# Substitutions in a minibinder against a Pedobacter DUF2116 family Zn-ribbon protein

Target, a DUF2116 family Zn-ribbon domain-containing protein from Pedobacter: MGNCLDCGKKLSGRLDKKFCDDYCRGHYNNELNKNKNTALKEINSILKKNAAILQKLEEKGVTKLTQQMLIVAGFDFNFFTHQLSGQAGEVYNCCYNYGYCFVTENELVLKVIGDRNKF

Starting design, a minibinder of 92 residues: NKKKKKKKKKKKKKKKTNEEIFEEYLKEIAKIVKEIRKNRKKKMNEEEREEFMEKLIKRMKKISEKYKKDLDPDYQIKVDDIFKILGILFVD

Backbone model:
Amino acid sequence: MGNCLDCGKKLSGRLDKKFCDDYCRGHYNNELNKNKNTALKEINSILKKNAAILQKLEEKGVTKLTQQMLIVAGFDFNFFTHQLSGQAGEVYNCCYNYGYCFVTENELVLKVIGDRNKF
Amino acid sequence: NKKKKKKKKKKKKKKKTNEEIFEEYLKEIAKIVKEIRKNRKKKMNEEEREEFMEKLIKRMKKISEKYKKDLDPDYQIKVDDIFKILGILFVD
Repeated sequence: MGNCLDCGKKLSGRLDKKFCDDYCRGHYNNELNKNKNTALKEINSILKKNAAILQKLEEKGVTKLTQQMLIVAGFDFNFFTHQLSGQAGEVYNCCYNYGYCFVTENELVLKVIGDRNKF
Repeated sequence: NKKKKKKKKKKKKKKKTNEEIFEEYLKEIAKIVKEIRKNRKKKMNEEEREEFMEKLIKRMKKISEKYKKDLDPDYQIKVDDIFKILGILFVD
């Protein structure tokens, strides 16, 4: 016989009891889901920011820039959703449907990913 | 993480290089970008937003001119390009 997993109160009754009541069970499970959702929200926030930066630059016709320009703008190069290969074998890192490819160690080009990769 | 190189720390006996000056410039500009993003989360009317952005644009302009004085022409172009990109991202 142990303590409630949610409130910590001493349990009585069945040996397999884990919660005082349905309220404690629901509260405990809700807190678990809240923690998972927080991590997902943080990662998605970074990816959305990255995508928004690329989208705005594309909309304004900017297709070539440096890594430092993106870093200063708040871009996080550690986060992208996937990678695609171009026709010449070049690698595009993609934040949703907005991609970039390094052409030198410091310079990159932007590309809107076509119909095959719409979100 | 692994992609960030540890900044080498040695005794410095000489004047700052263009790279060192440019890196200081980038740190200053990054602070302003953080302020812009922080304030975008606030509810602002159009006049408040315009006034806020005007002050930050003036501040970025002052910082850019300050650092360009000590930089070679190639790096001055890099500063101008940063200013242009940030204008594209945040002014429109």

The site on the target is mostly helical. It combines the nonpolar residues I53, L57, M69, V72 and A73, and the loop residue V62, with the polar K49, K56, K60 and Q68. The starting binder meets it with L26, I29, V33 and R37 on helix 2, with D81, I82, I85, L86, I88 and L89 on helix 4, and with the terminal D92.

All structures and changes in binding are computed, not measured. Each trial modifies the baseline, the best design up to that point, and is compared with it.

## Trial 1: F22H

With F22H in place, predicted binding falls sharply. F22, on binder helix 2, only grazes target Q68, and histidine makes no stable target contact. So marginal a contact hardly explains the loss, and the phenyl ring may instead support the binder's own packing. The starting design remains the baseline.

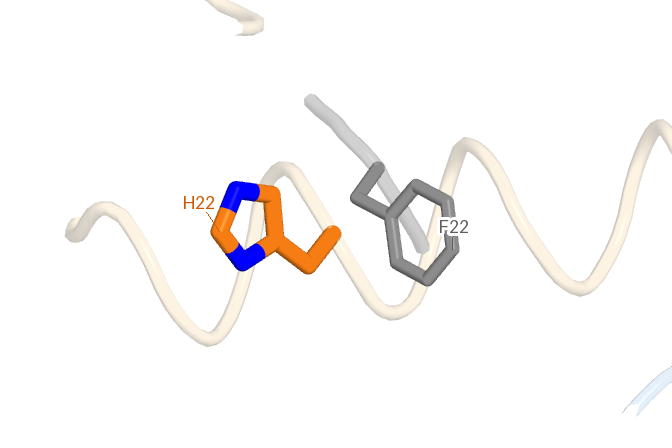
F22H, with the old binder laid onto the new pose, the old side chain gray and the new one orange; target residues, blue in close-ups, are too distant to be drawn here. Only one of the repeated predictions is pictured each time, with dashes for its possible hydrogen bonds; a bond that most other predictions lack is treated as absent in the text.

## Trial 2: L26M+I77K

L26M+I77K is of interest because it improves predicted binding. On helix 2, M26 lies against target Q68 and V72 as leucine did, while position 77 on helix 4 has no steady target contact before or after. Binder I82 also gains a contact with target V72. Flexible methionine may let the helices settle more closely, or lysine may suit a position outside the interface, but the effects are not separated. Both substitutions enter the baseline.

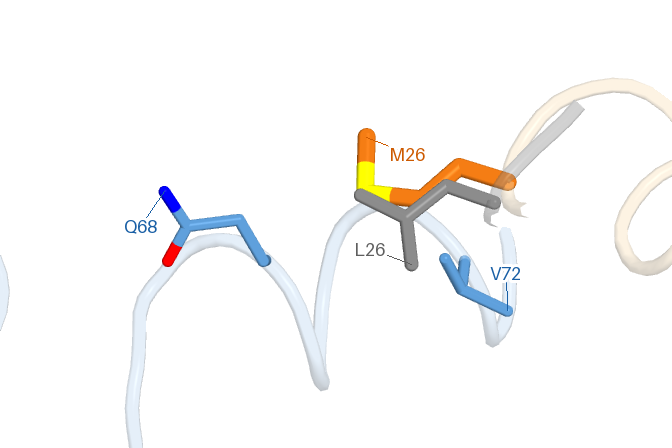
L26M beside target Q68 and V72.

## Trial 3: F90H

Once F90H is made, the modelled interaction is severely undermined. F90, on helix 4, merely brushes target A73, yet the variant cannot be placed on the target with confidence. The more polar ring may disturb nonpolar packing that holds this helix in position. F90 is retained.

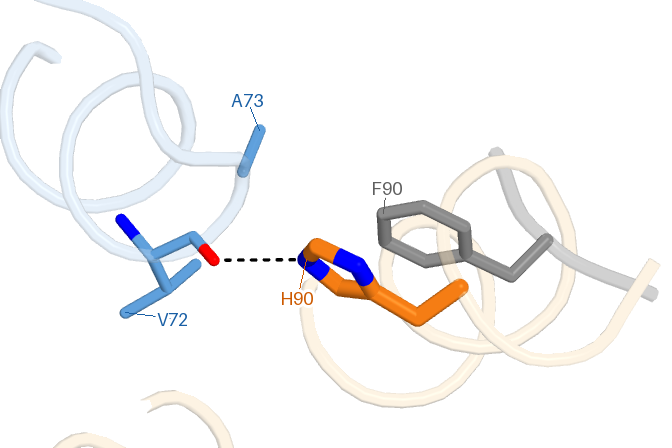
F90H with target V72 and A73.

## Trial 4: D81L+L89R

The predicted affinity conferred by D81L+L89R trails far behind that of the baseline. On helix 4 of the baseline, D81 rests on target M69, and L89 fits against target I53, K56 and L57. The variant has no reliable pose. Arginine would bring positive charge to a largely nonpolar patch beside a lysine, a plausible cost, although losing the aspartate may also matter. Neither substitution is kept.

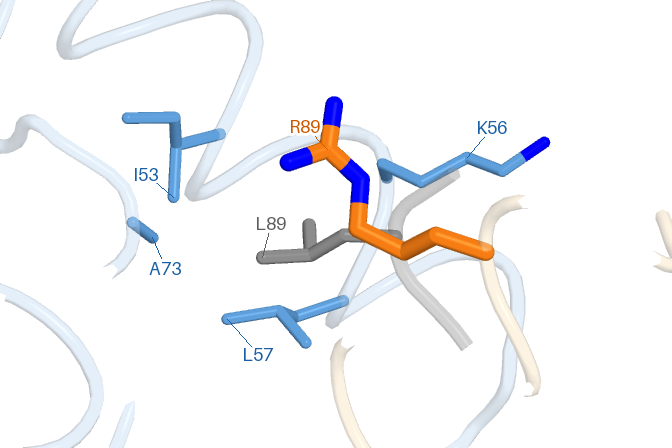
L89R, with the variant laid onto the earlier design's pose, near target I53, K56, L57 and A73.

## Trial 5: I29Y+R37N

With I29Y+R37N in place, computed binding drops steeply. On helix 2 of the baseline, I29 contacts target V72, while R37 lies along target K49 and I53 and hydrogen-bonds to the backbone of A73. The variant's placement is uncertain. Asparagine may be too short to reach that backbone, and tyrosine may crowd position 29. The baseline is unchanged.

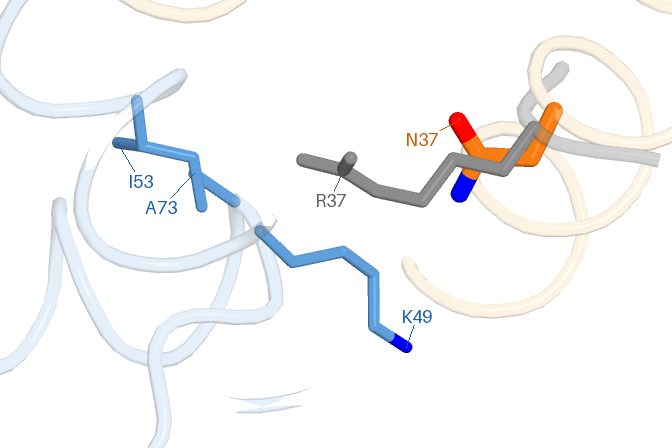
R37N with target K49, I53 and A73.

## Trial 6: I85L+D92S

I85L+D92S merits attention because it greatly impairs predicted binding. On helix 4, I85 touches target L57, V62 and M69, and leucine keeps L57 and M69. The terminal D92 skims target K56 and K60, whereas S92 forms a backbone hydrogen bond to K56. Contact with target A73 passes from binder L86 to L89, which suggests a shift of the helix. Either leucine's different branching or the loss of negative charge near the target's lysines could be responsible. The pair is discarded.

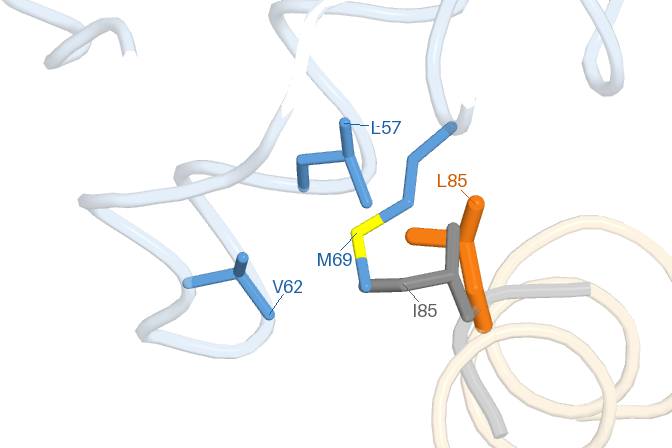
I85L against target L57, V62 and M69.

## Trial 7: R37Y

Once R37Y is made, the predicted interaction is strengthened. Tyrosine at this helix 2 position keeps both the packing against target K49 and the hydrogen bond to the backbone of target A73, though the contact with target I53 lapses. Added contacts therefore do not account for the gain. Tyrosine may do the same job with less flexibility and without a positive charge beside K49. R37Y joins L26M+I77K in the baseline.

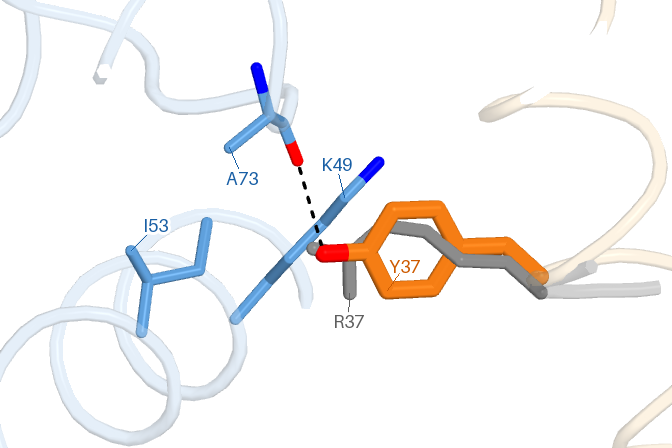
R37Y with target K49, I53 and A73.

## Trial 8: D81Y+F90W

The affinity expected from D81Y+F90W falls far short of the baseline's. Both substitutions enlarge side chains on helix 4, where D81 meets target M69 and F90 lightly touches target A73. No dependable pose emerges, so crowding is only a possible explanation and cannot be assigned to either position. Neither is carried forward.

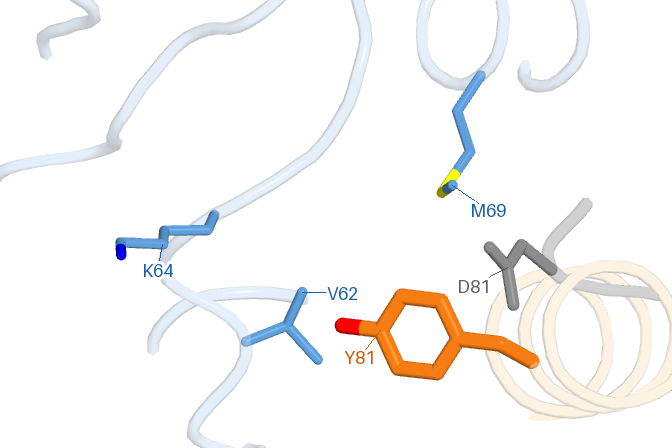
D81Y near target V62, K64 and M69.

## Trial 9: I85V+I88L

With I85V+I88L in place, predicted binding stays about level. On helix 4, V85 keeps target L57 and M69 and trades V62 for L65, while L88 leans on target K60 as isoleucine did. Binder L89 gains target A73. These conservative exchanges appear to preserve an adequate nonpolar face, but they bring no clear advantage and the baseline stands.

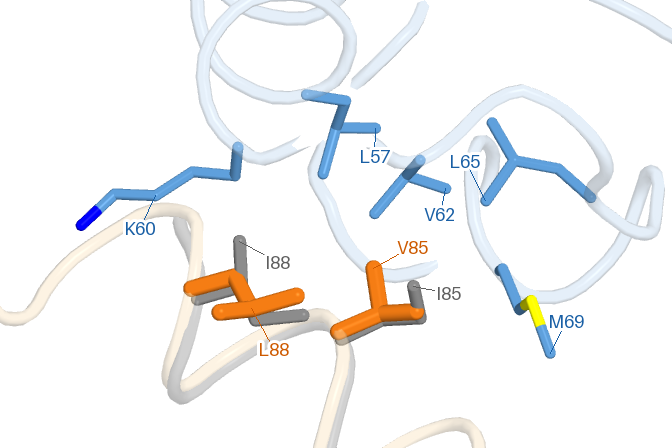
I85V+I88L with target L57, K60, V62, L65 and M69.

## Trial 10: K8V+M53I

K8V+M53I is informative because it leaves computed binding essentially unmoved. Binder positions 8 and 53, on helices 1 and 3, make no persistent target contact with either the old or the new side chains, which is consistent with the neutral result. The substitutions are not adopted.

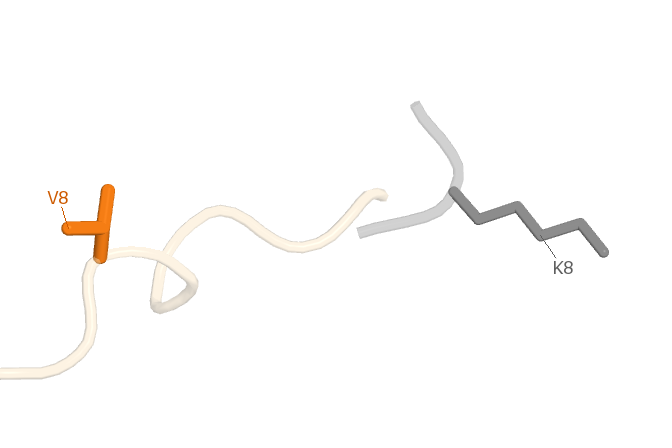
K8V, with the old binder laid onto the new pose and no target residue near enough to draw.

## Trial 11: I29Y+Y37R

Once I29Y+Y37R is made, the modelled interaction is much weakened. On helix 2, Y29 packs against target V72, which I29 only grazes in this baseline. R37 keeps the contact with target K49 and the bond to the A73 backbone, so the contacts do not explain the loss. Restoring arginine presumably gives up the gain of trial 7, and the size of the drop suggests a further cost from the bulky Y29. The baseline keeps I29 and Y37.

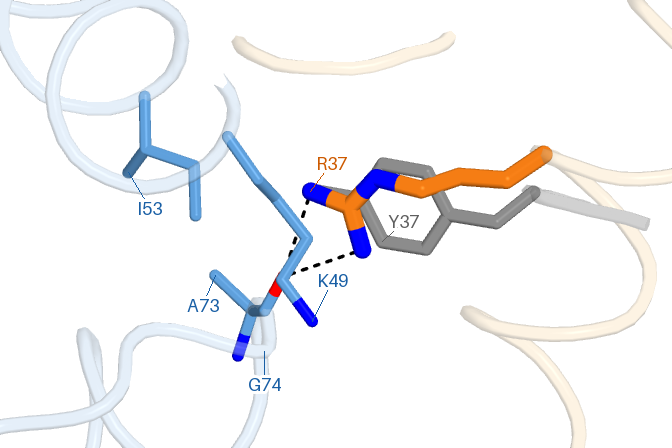
Y37R with target K49, I53, A73 and G74.

## Trial 12: D81Q+L86F

The predicted affinity conferred by D81Q+L86F lies far below that of the baseline. On helix 4, Q81 preserves the aspartate's contact with target M69, but F86 loses the hold that leucine has on target V72 and A73. The rigid ring may fit poorly against these small side chains, although removing the charge at binder position 81 may also contribute. The pair is set aside.

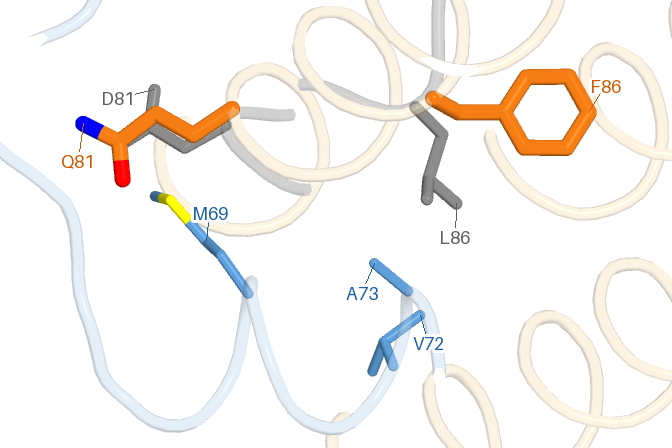
D81Q+L86F with target M69, V72 and A73.

## Trial 13: M26K+I85A

With M26K+I85A in place, expected binding falls markedly. K26, on helix 2, retains target Q68 and V72 and adds a hydrogen bond to Q68. A85, on helix 4, keeps target M69 but no longer reaches L57 or V62. A charge beside target V72, the loss of nonpolar volume at binder position 85, or both may outweigh the new bond. Neither substitution is retained.

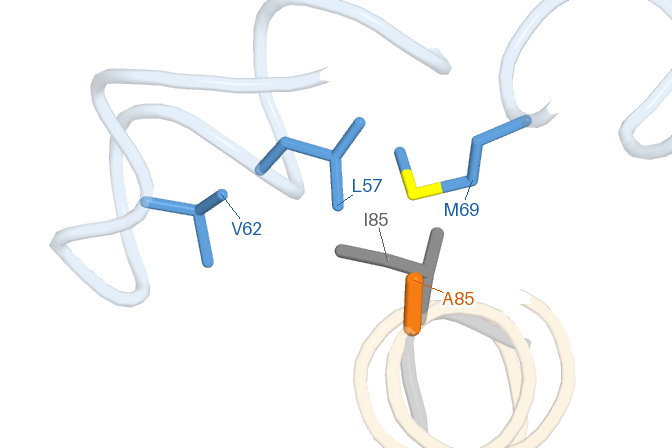
I85A with target L57, V62 and M69.

## Trial 14: F22H+Y37T

F22H+Y37T is notable because it strongly impairs modelled binding. On helix 2, H22 loses a faint contact with target Q68, and T37 loses both target K49 and the bond to the A73 backbone. Binder V33 and L86 also part from target A73. Threonine appears too short to secure this end of the site, but F22H alone is very costly in trial 1, so the share due to Y37T is unknown. The baseline is unchanged.

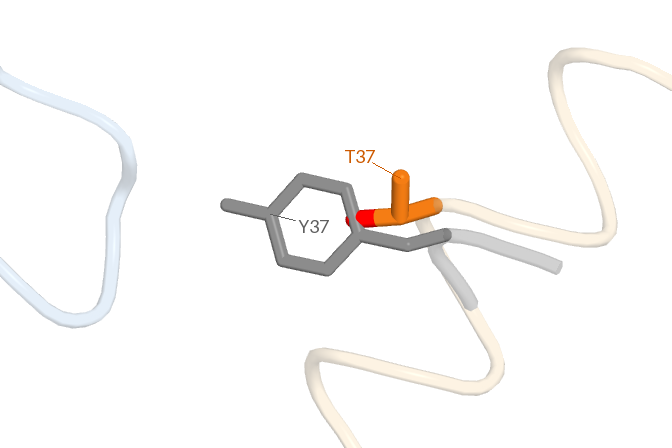
Y37T, with the old binder laid onto the new pose and no target residue within drawing range.

## Trial 15: I85V

Once I85V is made, the predicted interaction is preserved at about the baseline level. Valine keeps target M69 but loses L57 and V62, while binder D92 gains a salt bridge to target K60. Alanine sheds the same contacts in trial 13, so their loss alone is unlikely to explain that result. This helix 4 position may prefer the β-branched shape shared by isoleucine and valine, although leucine and alanine appear only alongside other substitutions. I85 stays.

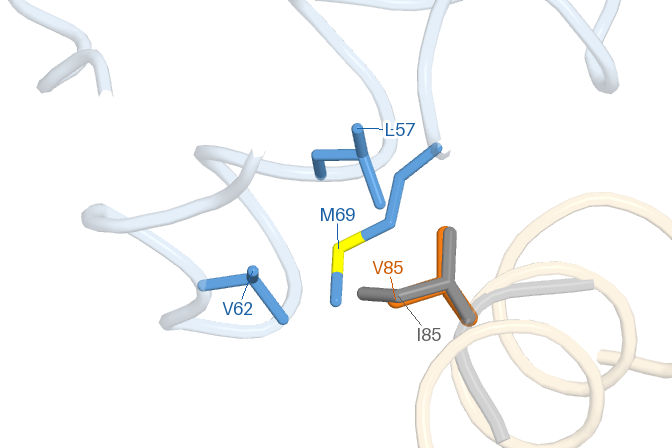
I85V with target L57, V62 and M69.

## Trial 16: I88L

The computed affinity conferred by I88L roughly equals that of the baseline. Either isomer at this helix 4 position rests against target K60, probably along the nonpolar part of the lysine. Binder D92 gains a salt bridge to target K56, with no evident net benefit. I88 is kept.

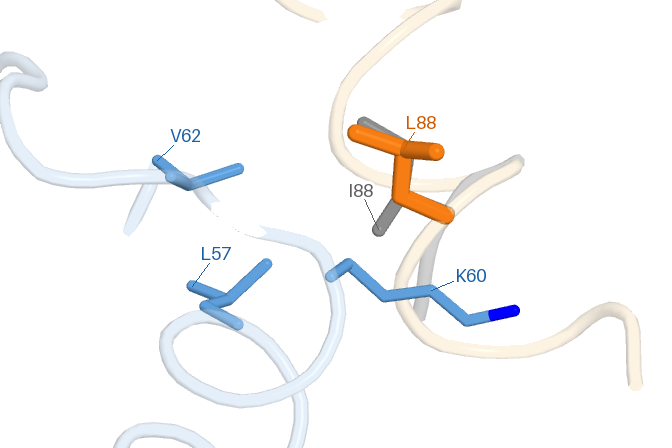
I88L near target L57, K60 and V62.

## Trial 17: D81I+L89M

With D81I+L89M in place, predicted binding declines sharply. On helix 4, I81 still meets target M69, and M89 keeps target I53, K56 and L57 while adding A73. However, binder V33 and L86 lose target A73, and binder I85 loses target L57. The longer methionine may displace its neighbours, or replacing the aspartate may alter how the helix sits. Neither substitution is adopted.

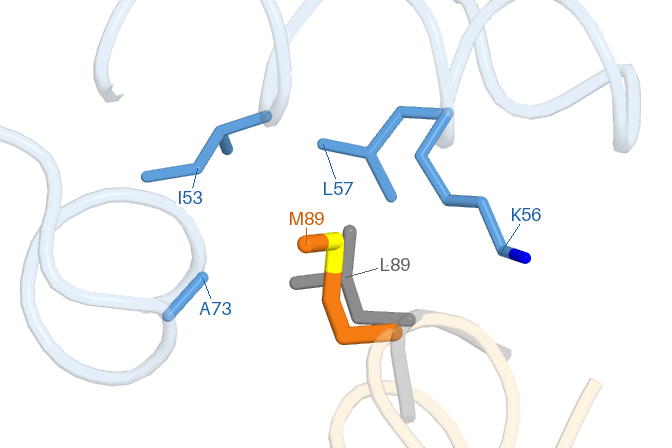
L89M with target I53, K56, L57 and A73.

## The final design

The best design overall carries L26M+I77K+R37Y. It is predicted to bind better than the starting design, and its interface is modelled with confidence.

Final sequence: NKKKKKKKKKKKKKKKTNEEIFEEYMKEIAKIVKEIYKNRKKKMNEEEREEFMEKLIKRMKKISEKYKKDLDPDYQKKVDDIFKILGILFVD

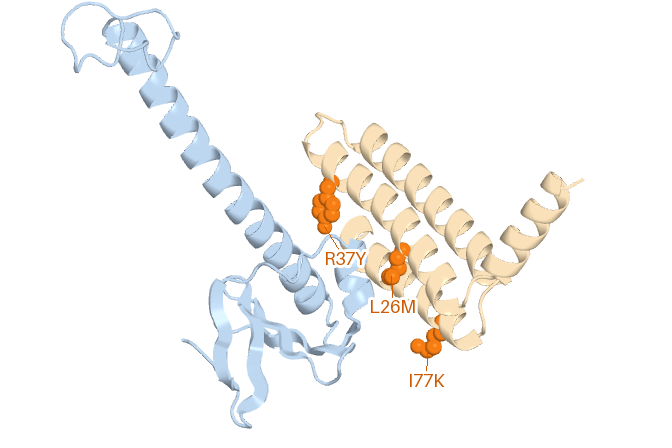
The whole final complex, with the target pale blue, the binder pale orange and the side chains that differ from the start shown as orange spheres.

## What the target wants from a binder

The predictions favor a largely nonpolar face spread over two helices. On helix 2, they favor tyrosine at position 37, uncharged and long enough to lie against target K49 and hydrogen-bond to the A73 backbone. This is the only gain traced to a single substitution. Binder V33 covers target A73, and binder M26 covers target Q68 and V72, although the benefit of methionine is seen only together with I77K.

On helix 4, the predictions favor medium-sized aliphatic side chains: I82 on target V72, I85 on target L57, V62 and M69, L86 on target V72 and A73, I88 on target K60, and L89 on target I53, K56 and L57. Valine is tolerated at 85 and leucine at 88. Binder D81, against target M69, is best retained, since every variant replacing it fares far worse, though each also carries another substitution.

The predictions disfavor histidine in place of binder F22 or F90, however little these rings touch the target. Paired substitutions argue, less conclusively, against short polar residues at 37, positive charge at 26 or 89, methionine at 89, leucine or alanine at 85, and larger aromatics at 29, 86 or 90. An added contact or salt bridge does not by itself ensure stronger predicted binding.